Client: Which surface does my nanobody cover on its target, an Imm50 family immunity protein from Pseudonocardiaceae?

The target: MSWLDHLALPGPGRRAVDELYSTPPSLAGADLHEVVVSRDSPSVALRFNLAEFADRPRQEWVAAGMNRVQVRLRFDFVEDLVIRGFGFTNDVSIDMDLVDDEKLAVHVHGPTTDITFRCWREPMLSKISAYIHNPNSI

The starting binder: DVQLQASGGGSVQAGGSLRLSCVASQNISDFYILGWYRQVPGSQRERVALIKSKGAKYAGSVEGRFTISRDNAKNSIYLQMNNLKPEDSAVYYCRADDFEVYWGQGTQVTVSS

Modelled complex:
């Protein structure tokens, strides 16, 4: 079971990942850039870079020298949200576990970052893209 | 372009029932989430019921009274509304999400005391 098996169906987000990766990419060693919290569901959106670049990248990505794949996940009906240690650097692993027929437990954890919540199962992959991370741009 | 057509609204006395229907122009199995929202004049649309492939969620004010369902063969979602109350009076909109959000035109529900 991979984290992709938790995604909402039908699968435009799941299909996009399956086209780019021959095996499901890991959510260990992710680089978390953004957490968006909204009362409206309530929802949490996580934007992060995968540790692994695509092994079946789009031709335009290769031509442009892209070296990072970024994902945005949206979680709905969020309960018991705790955000600790979010800062400039968030090297994390993201774990998702079904806790019953309706709820998913999400744990984002790393050396300094610790985010936990429960949500309605089947989160949405709302965006997948590539970009260039310039290691000298500090 | 995705089109959603809502129907089944009308006037009913408190305690009555209505069933709303929403027909999509494409396969509803292609949407990540489907649902019903409602709006009274001067307010934002509020969530009533949502359905995913493996479950449904309801606003607290309608839970136990309303049931969302889907029929993939008919490209339709439904909202069965039982034990209606005057505060349920609103325009009801169906909504479908994939990477974008699509709305129906709405159907009026009026519940008199």

Consultant: It covers a patch of strands and loops, with the target's F77, W120 and M124 among charged residues such as R74, E102 and E122. The binder's CDR2 lies against the aromatics, CDR1 reaches M124, and CDR3 meets R74. Numbering runs sequentially along each chain, without an antibody scheme. Every structure and binding outcome here is a prediction from a modelled interface, not a measurement.

Client: With G55K and K57R in CDR2, does the binder still hold on as well?

Consultant: No, it is predicted to hold on less well. K55 gains a salt bridge to the target's E102 and lies against W120, but binder position 57 gives up those same contacts, and the pose shifts. The trade apparently doesn't pay. The parent sequence, meaning the best so far, stays unchanged.

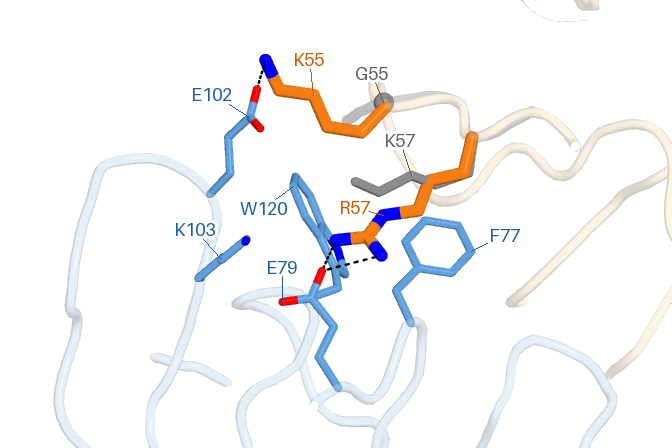
G55K and K57R near target F77, E102 and W120, with the old binder laid onto the new pose, old side chains gray, new ones orange and target residues blue. Dashes in these pictures mark polar contacts in a single prediction; a bond that most other predictions lack is treated as absent in the text.

Client: I'm thinking about A56S in CDR2 and F99L in CDR3. Worth it?

Consultant: Not for binding; little change is expected, so neither is kept. Serine, like alanine, only grazes the target's W120. Leucine retains the contact with target S126 but loses P12 and G13, which suggests those contribute little in this pose.

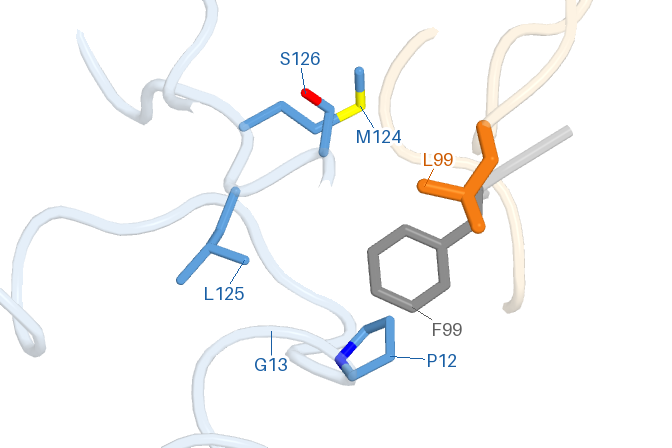
F99L beside target P12, G13 and S126.

Client: Do Y32L in CDR1 and K52F in CDR2 raise, lower or preserve binding?

Consultant: They lower predicted binding. In the parent sequence, Y32 rests on the target's A8 and M124, while K52 lies along target W120 and hydrogen-bonds to the backbone of R121 and E122. A phenylalanine side chain cannot make those bonds. That is a plausible cost, though this candidate has no reliable pose to inspect.

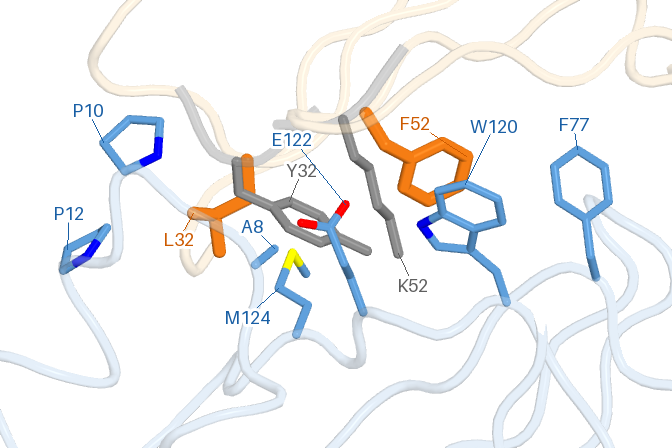
Y32L and K52F with target A8, W120, E122 and M124.

Client: Do G55M and K57F, plus D97W in CDR3, tighten or loosen the complex?

Consultant: They loosen the modelled complex, and its arrangement becomes uncertain. The parent sequence pairs K57 with the target's E102 and D97 with its R74. Aromatics remove both binder charges while methionine adds bulk near target W120, so lost salt bridges or crowding could be responsible.

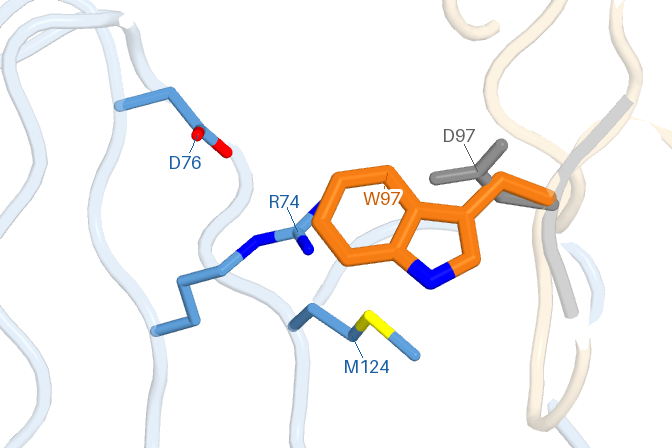
D97W near target R74, D76 and M124, with the variant laid onto the earlier design's pose.

Client: Do D30E and I33V in CDR1 improve complementarity?

Consultant: No, predicted binding is about the same, so the parent sequence stands. The longer glutamate reaches the target's R15 for a salt bridge, while valine loses isoleucine's faint touch on target W120. An exposed ion pair may be worth little, since water already solvates both partners.

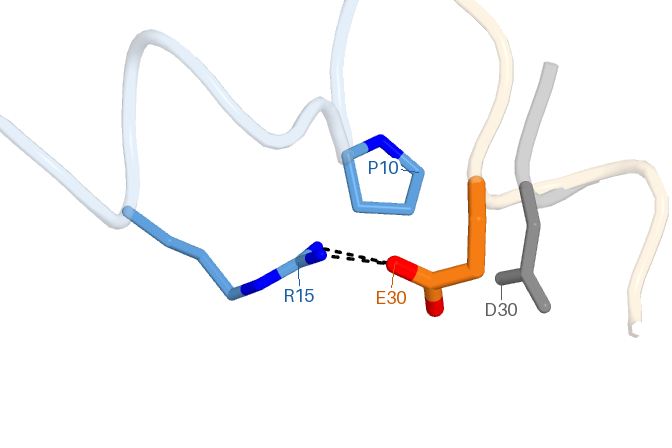
D30E with target P10 and R15.

Client: Does a candidate with A56P and, in CDR3, E100D hold on as well as before?

Consultant: Yes, about as well in the model, and neither swap carries forward. Binder position 56 still just brushes the target's W120, and neither acid at 100 finds a lasting partner.

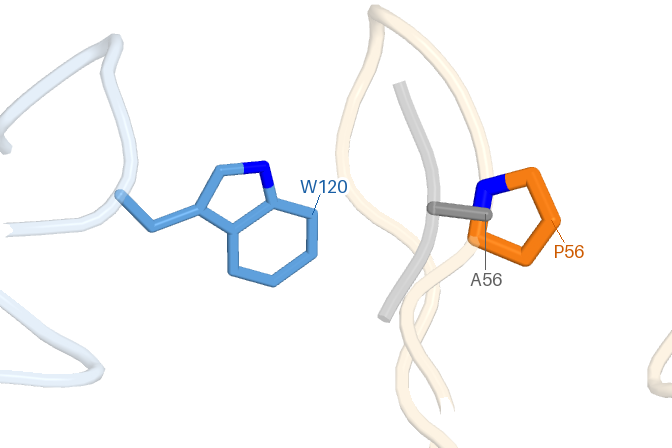
A56P beside target W120.

Client: Would K52M with K57W be worthwhile?

Consultant: Probably not; binding is predicted to fall sharply, with no trustworthy pose. Both lysines lay their chains against the target's W120, but K52 also bonds to target backbone and K57 pairs with target E102. Hydrophobic replacements could supply the packing alone, which is apparently insufficient.

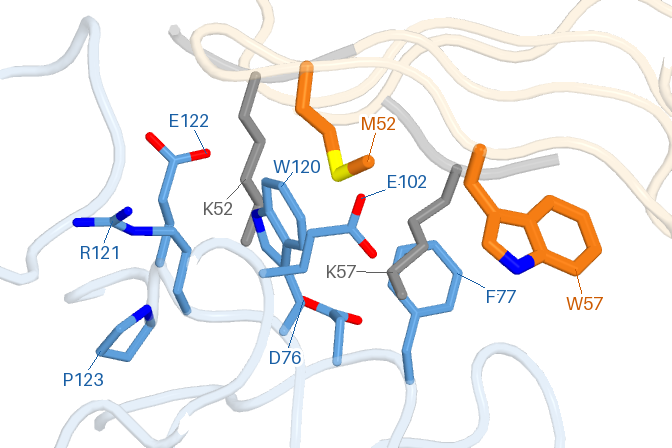
K52M and K57W among target F77, E102, W120 and E122.

Client: What does K52E, with D98M in CDR3, do to binding?

Consultant: It lowers predicted binding greatly, and the new contacts can't be established. Binder D98 hardly reaches the target's M124, so suspicion falls on K52E, which removes a hydrogen-bond donor and would put an acid near target E122. Each candidate replacing K52 has fared worse, though always with another swap alongside.

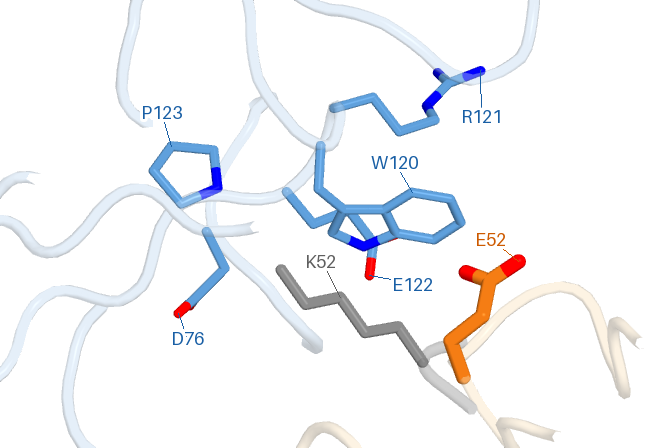
K52E near target D76, W120, R121 and E122.

Client: In the model, do S53N and G55L in CDR2, with F99Y, tighten or loosen the complex?

Consultant: They loosen it. L55 gains packing against the target's E102 and W120, and Y99 bonds to the backbone of target G13. However, N53 loses serine's hydrogen bonds to target E122 and its contact with L9. Those losses may outweigh the additions.

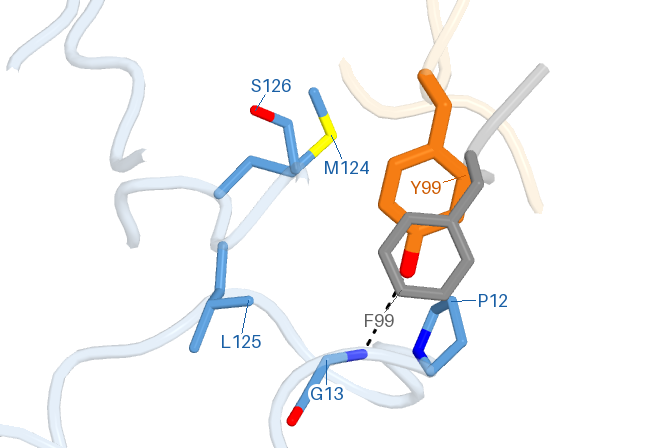
F99Y beside target P12, G13 and S126.

Client: Does K54D in CDR2, together with F99W, make a better match?

Consultant: No, computed binding worsens. D54 turns a repulsion from the target's R121 into a salt bridge, but now faces a like charge in target E122. W99 spreads over target P12, L125, S126 and K127. Much of this looks favorable, so the contacts don't readily explain the decline.

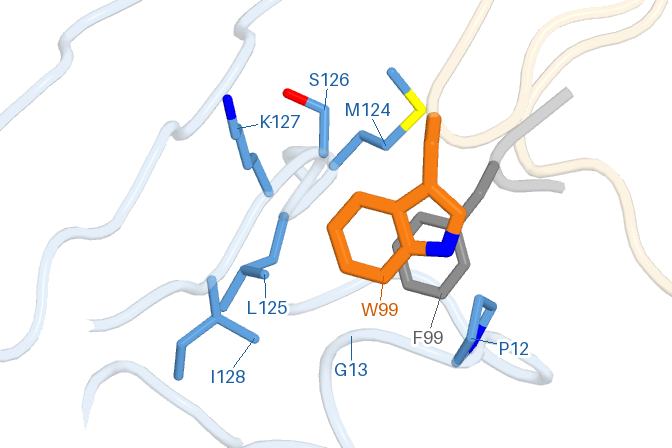
F99W with target P12, L125, S126 and K127.

Client: Does the binder keep its hold with Y32W, D97N and F99Y?

Consultant: No, its predicted hold weakens, and no dependable pose emerges. Neutral asparagine cannot preserve D97's salt bridge to the target's R74. The larger side chains might also fit poorly near target M124 and P12, and these effects can't be separated.

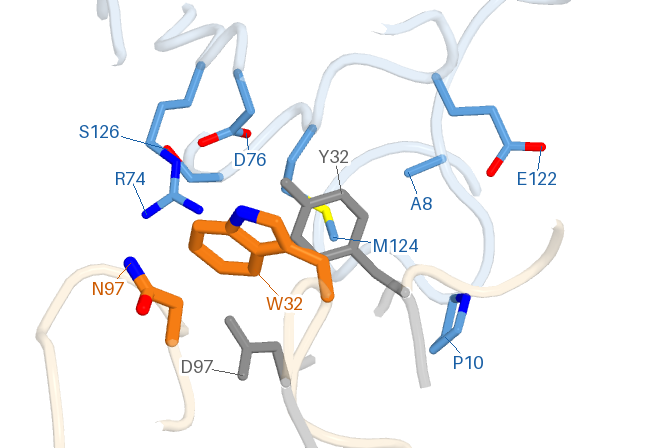
Y32W and D97N near target A8, R74 and M124.

Client: How about S29T and F31Y in CDR1? Worth it?

Consultant: Probably, yes. A gain in binding is predicted, and both enter the parent sequence. F31 scarcely reaches the target's L9, whereas Y31 nestles against its A8, P10, G11, P12 and M124. T29 settles on target P10. The pose shifts, bringing binder I33 onto target D76 and M124 as binder Y32 loses its packing. Aromatic rings suit proline and methionine surfaces, so Y31 plausibly anchors the new arrangement, though neither swap appears alone.

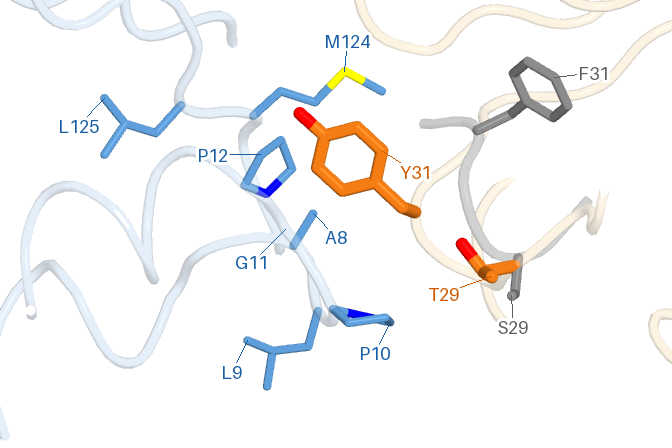
S29T and F31Y with target A8, P10, P12 and M124, the old binder laid onto the new pose.

Client: From there, do Y31R and D97T raise, lower or preserve binding?

Consultant: They lower it severely in the prediction, leaving the pose unresolved. Arginine replaces the ring lying against the target's P10, P12 and M124 with a charge, and threonine cannot form D97's salt bridge to target R74. Either could be costly.

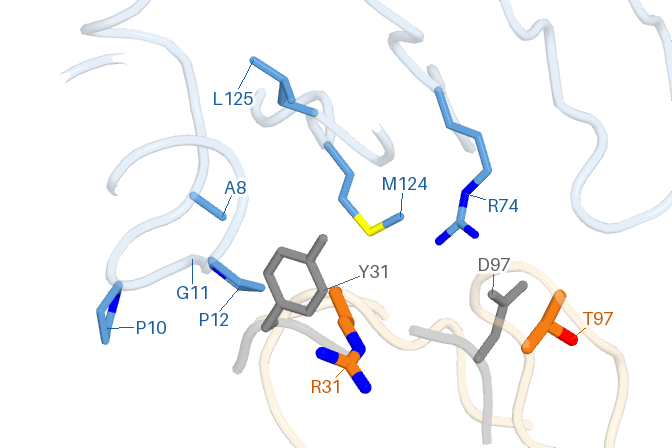
Y31R and D97T near target P10, P12, R74 and M124.

Client: Is the complex tighter or looser with S53R and G55R?

Consultant: The modelled complex is tighter, so both carry forward. In the current parent sequence, S53 and G55 only skim the target. R53 forms a salt bridge with target E122, while R55 lies on target W120 and engages E102 through both charge and a backbone hydrogen bond. Arginine seems suited to an aromatic flanked by acids. The earlier K55 also reaches E102, but with K57R and a different parent sequence, so that bridge alone guarantees nothing.

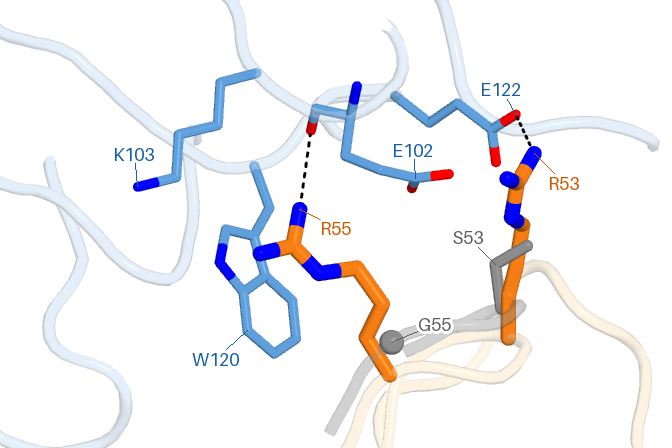
S53R and G55R with target E102, W120 and E122.

Client: Do T29I and A56V improve the fit?

Consultant: No, predicted binding worsens drastically. T29 has no stable contact in this parent sequence, and I29 barely reaches the target's P10. V56, like alanine, grazes target W120. Binder R47 loses a hydrogen bond to the backbone of target D40, and binder R55 nears the like-charged target R121, but these changes hardly explain so large a drop.

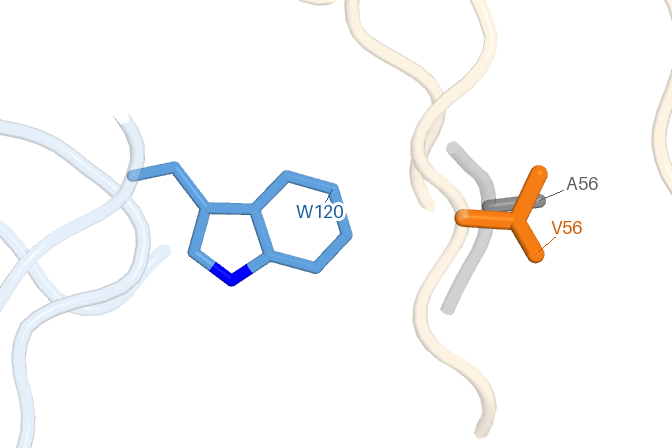
A56V beside target W120.

Client: With R53L, plus R95K and F99D in CDR3, does it still hold on as well?

Consultant: Yes, and even better by prediction, so all three join the parent sequence. F99 by now lies against the target's R72 and R74. Aspartate forms salt bridges with both and a hydrogen bond with target S126. K95 keeps arginine's bridge to target D40, while L53 gives up the one to target E122. Charge matching at 99 is the likeliest source of the gain, though it isn't isolated.

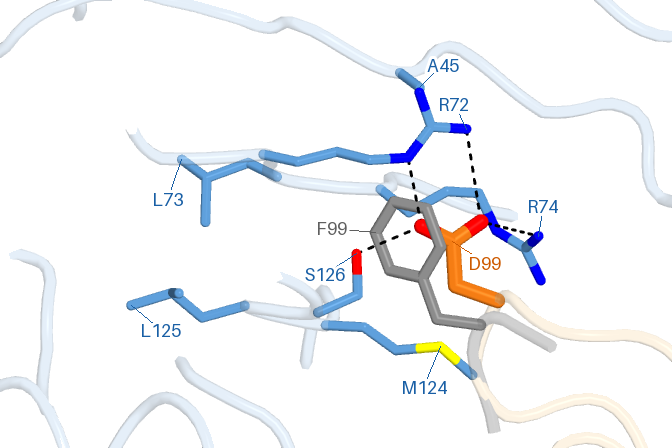
F99D with target R72, R74 and S126.

Client: Are Y31I and A56V worth making?

Consultant: Probably not; a steep fall in binding is expected. Isoleucine loses tyrosine's packing against the target's A8, G11, P12 and M124, along with its hydrogen bond to the L125 backbone, and the pose moves. V56 still only brushes target W120. Losing the tyrosine looks damaging, but A56V has now appeared in two large declines and may share the blame.

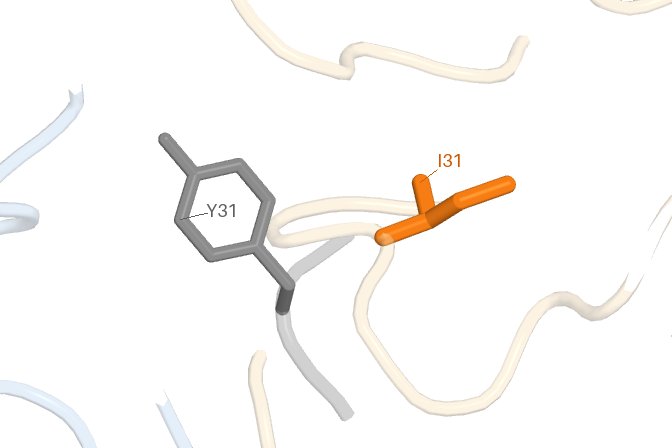
Y31I with the old binder laid onto the new pose and no target residue close enough to draw.

Client: And do D97G and D99G raise, lower or preserve binding?

Consultant: They lower computed binding substantially. Neither glycine keeps a steady contact, so the salt bridges to the target's R72 and R74 disappear, as does the bond to its S126. Glycine may also make CDR3 floppier and costlier to fix in place.

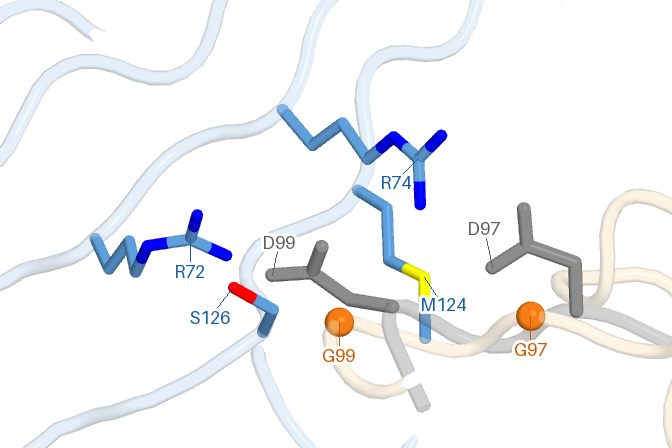
D97G and D99G near target R72, R74 and S126.

Client: Which design comes out best overall?

Consultant: The one carrying S29T, F31Y, S53L, G55R, R95K and F99D. It is predicted to bind far better than the start, with a confidently modelled interface.

Its sequence: DVQLQASGGGSVQAGGSLRLSCVASQNITDYYILGWYRQVPGSQRERVALIKLKRAKYAGSVEGRFTISRDNAKNSIYLQMNNLKPEDSAVYYCKADDDEVYWGQGTQVTVSS

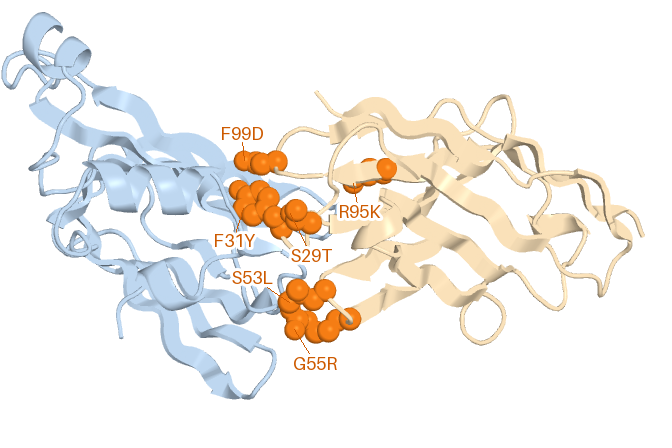
The whole final complex, with the target pale blue, the binder pale orange and side chains that differ from the start as orange spheres.

Client: So what does this target want from a binder?

Consultant: In CDR1, the predictions favor tyrosine at 31, packed against the target's P12 and M124 and bonded to its L125 backbone, with binder T29 and I33 packing alongside. In CDR3, they favor acids at 97 and 99 facing the target's R74 and R72.

In CDR2, they favor long, positive side chains at 52 and 55, which can lie on the target's W120 while making polar contacts with E122. Binder L50 and K57 cover target F77, and binder Y37, R47 and K95 offer hydrogen bonding or positive charge to target D40.

The predictions argue against losing the ring at 31, making 52 hydrophobic or acidic, making 57 aromatic, or stripping the acids from 97 and 99. Valine at 56 also deserves caution, although serine and proline appear tolerated. Because the swaps come in groups, each of these preferences remains an inference.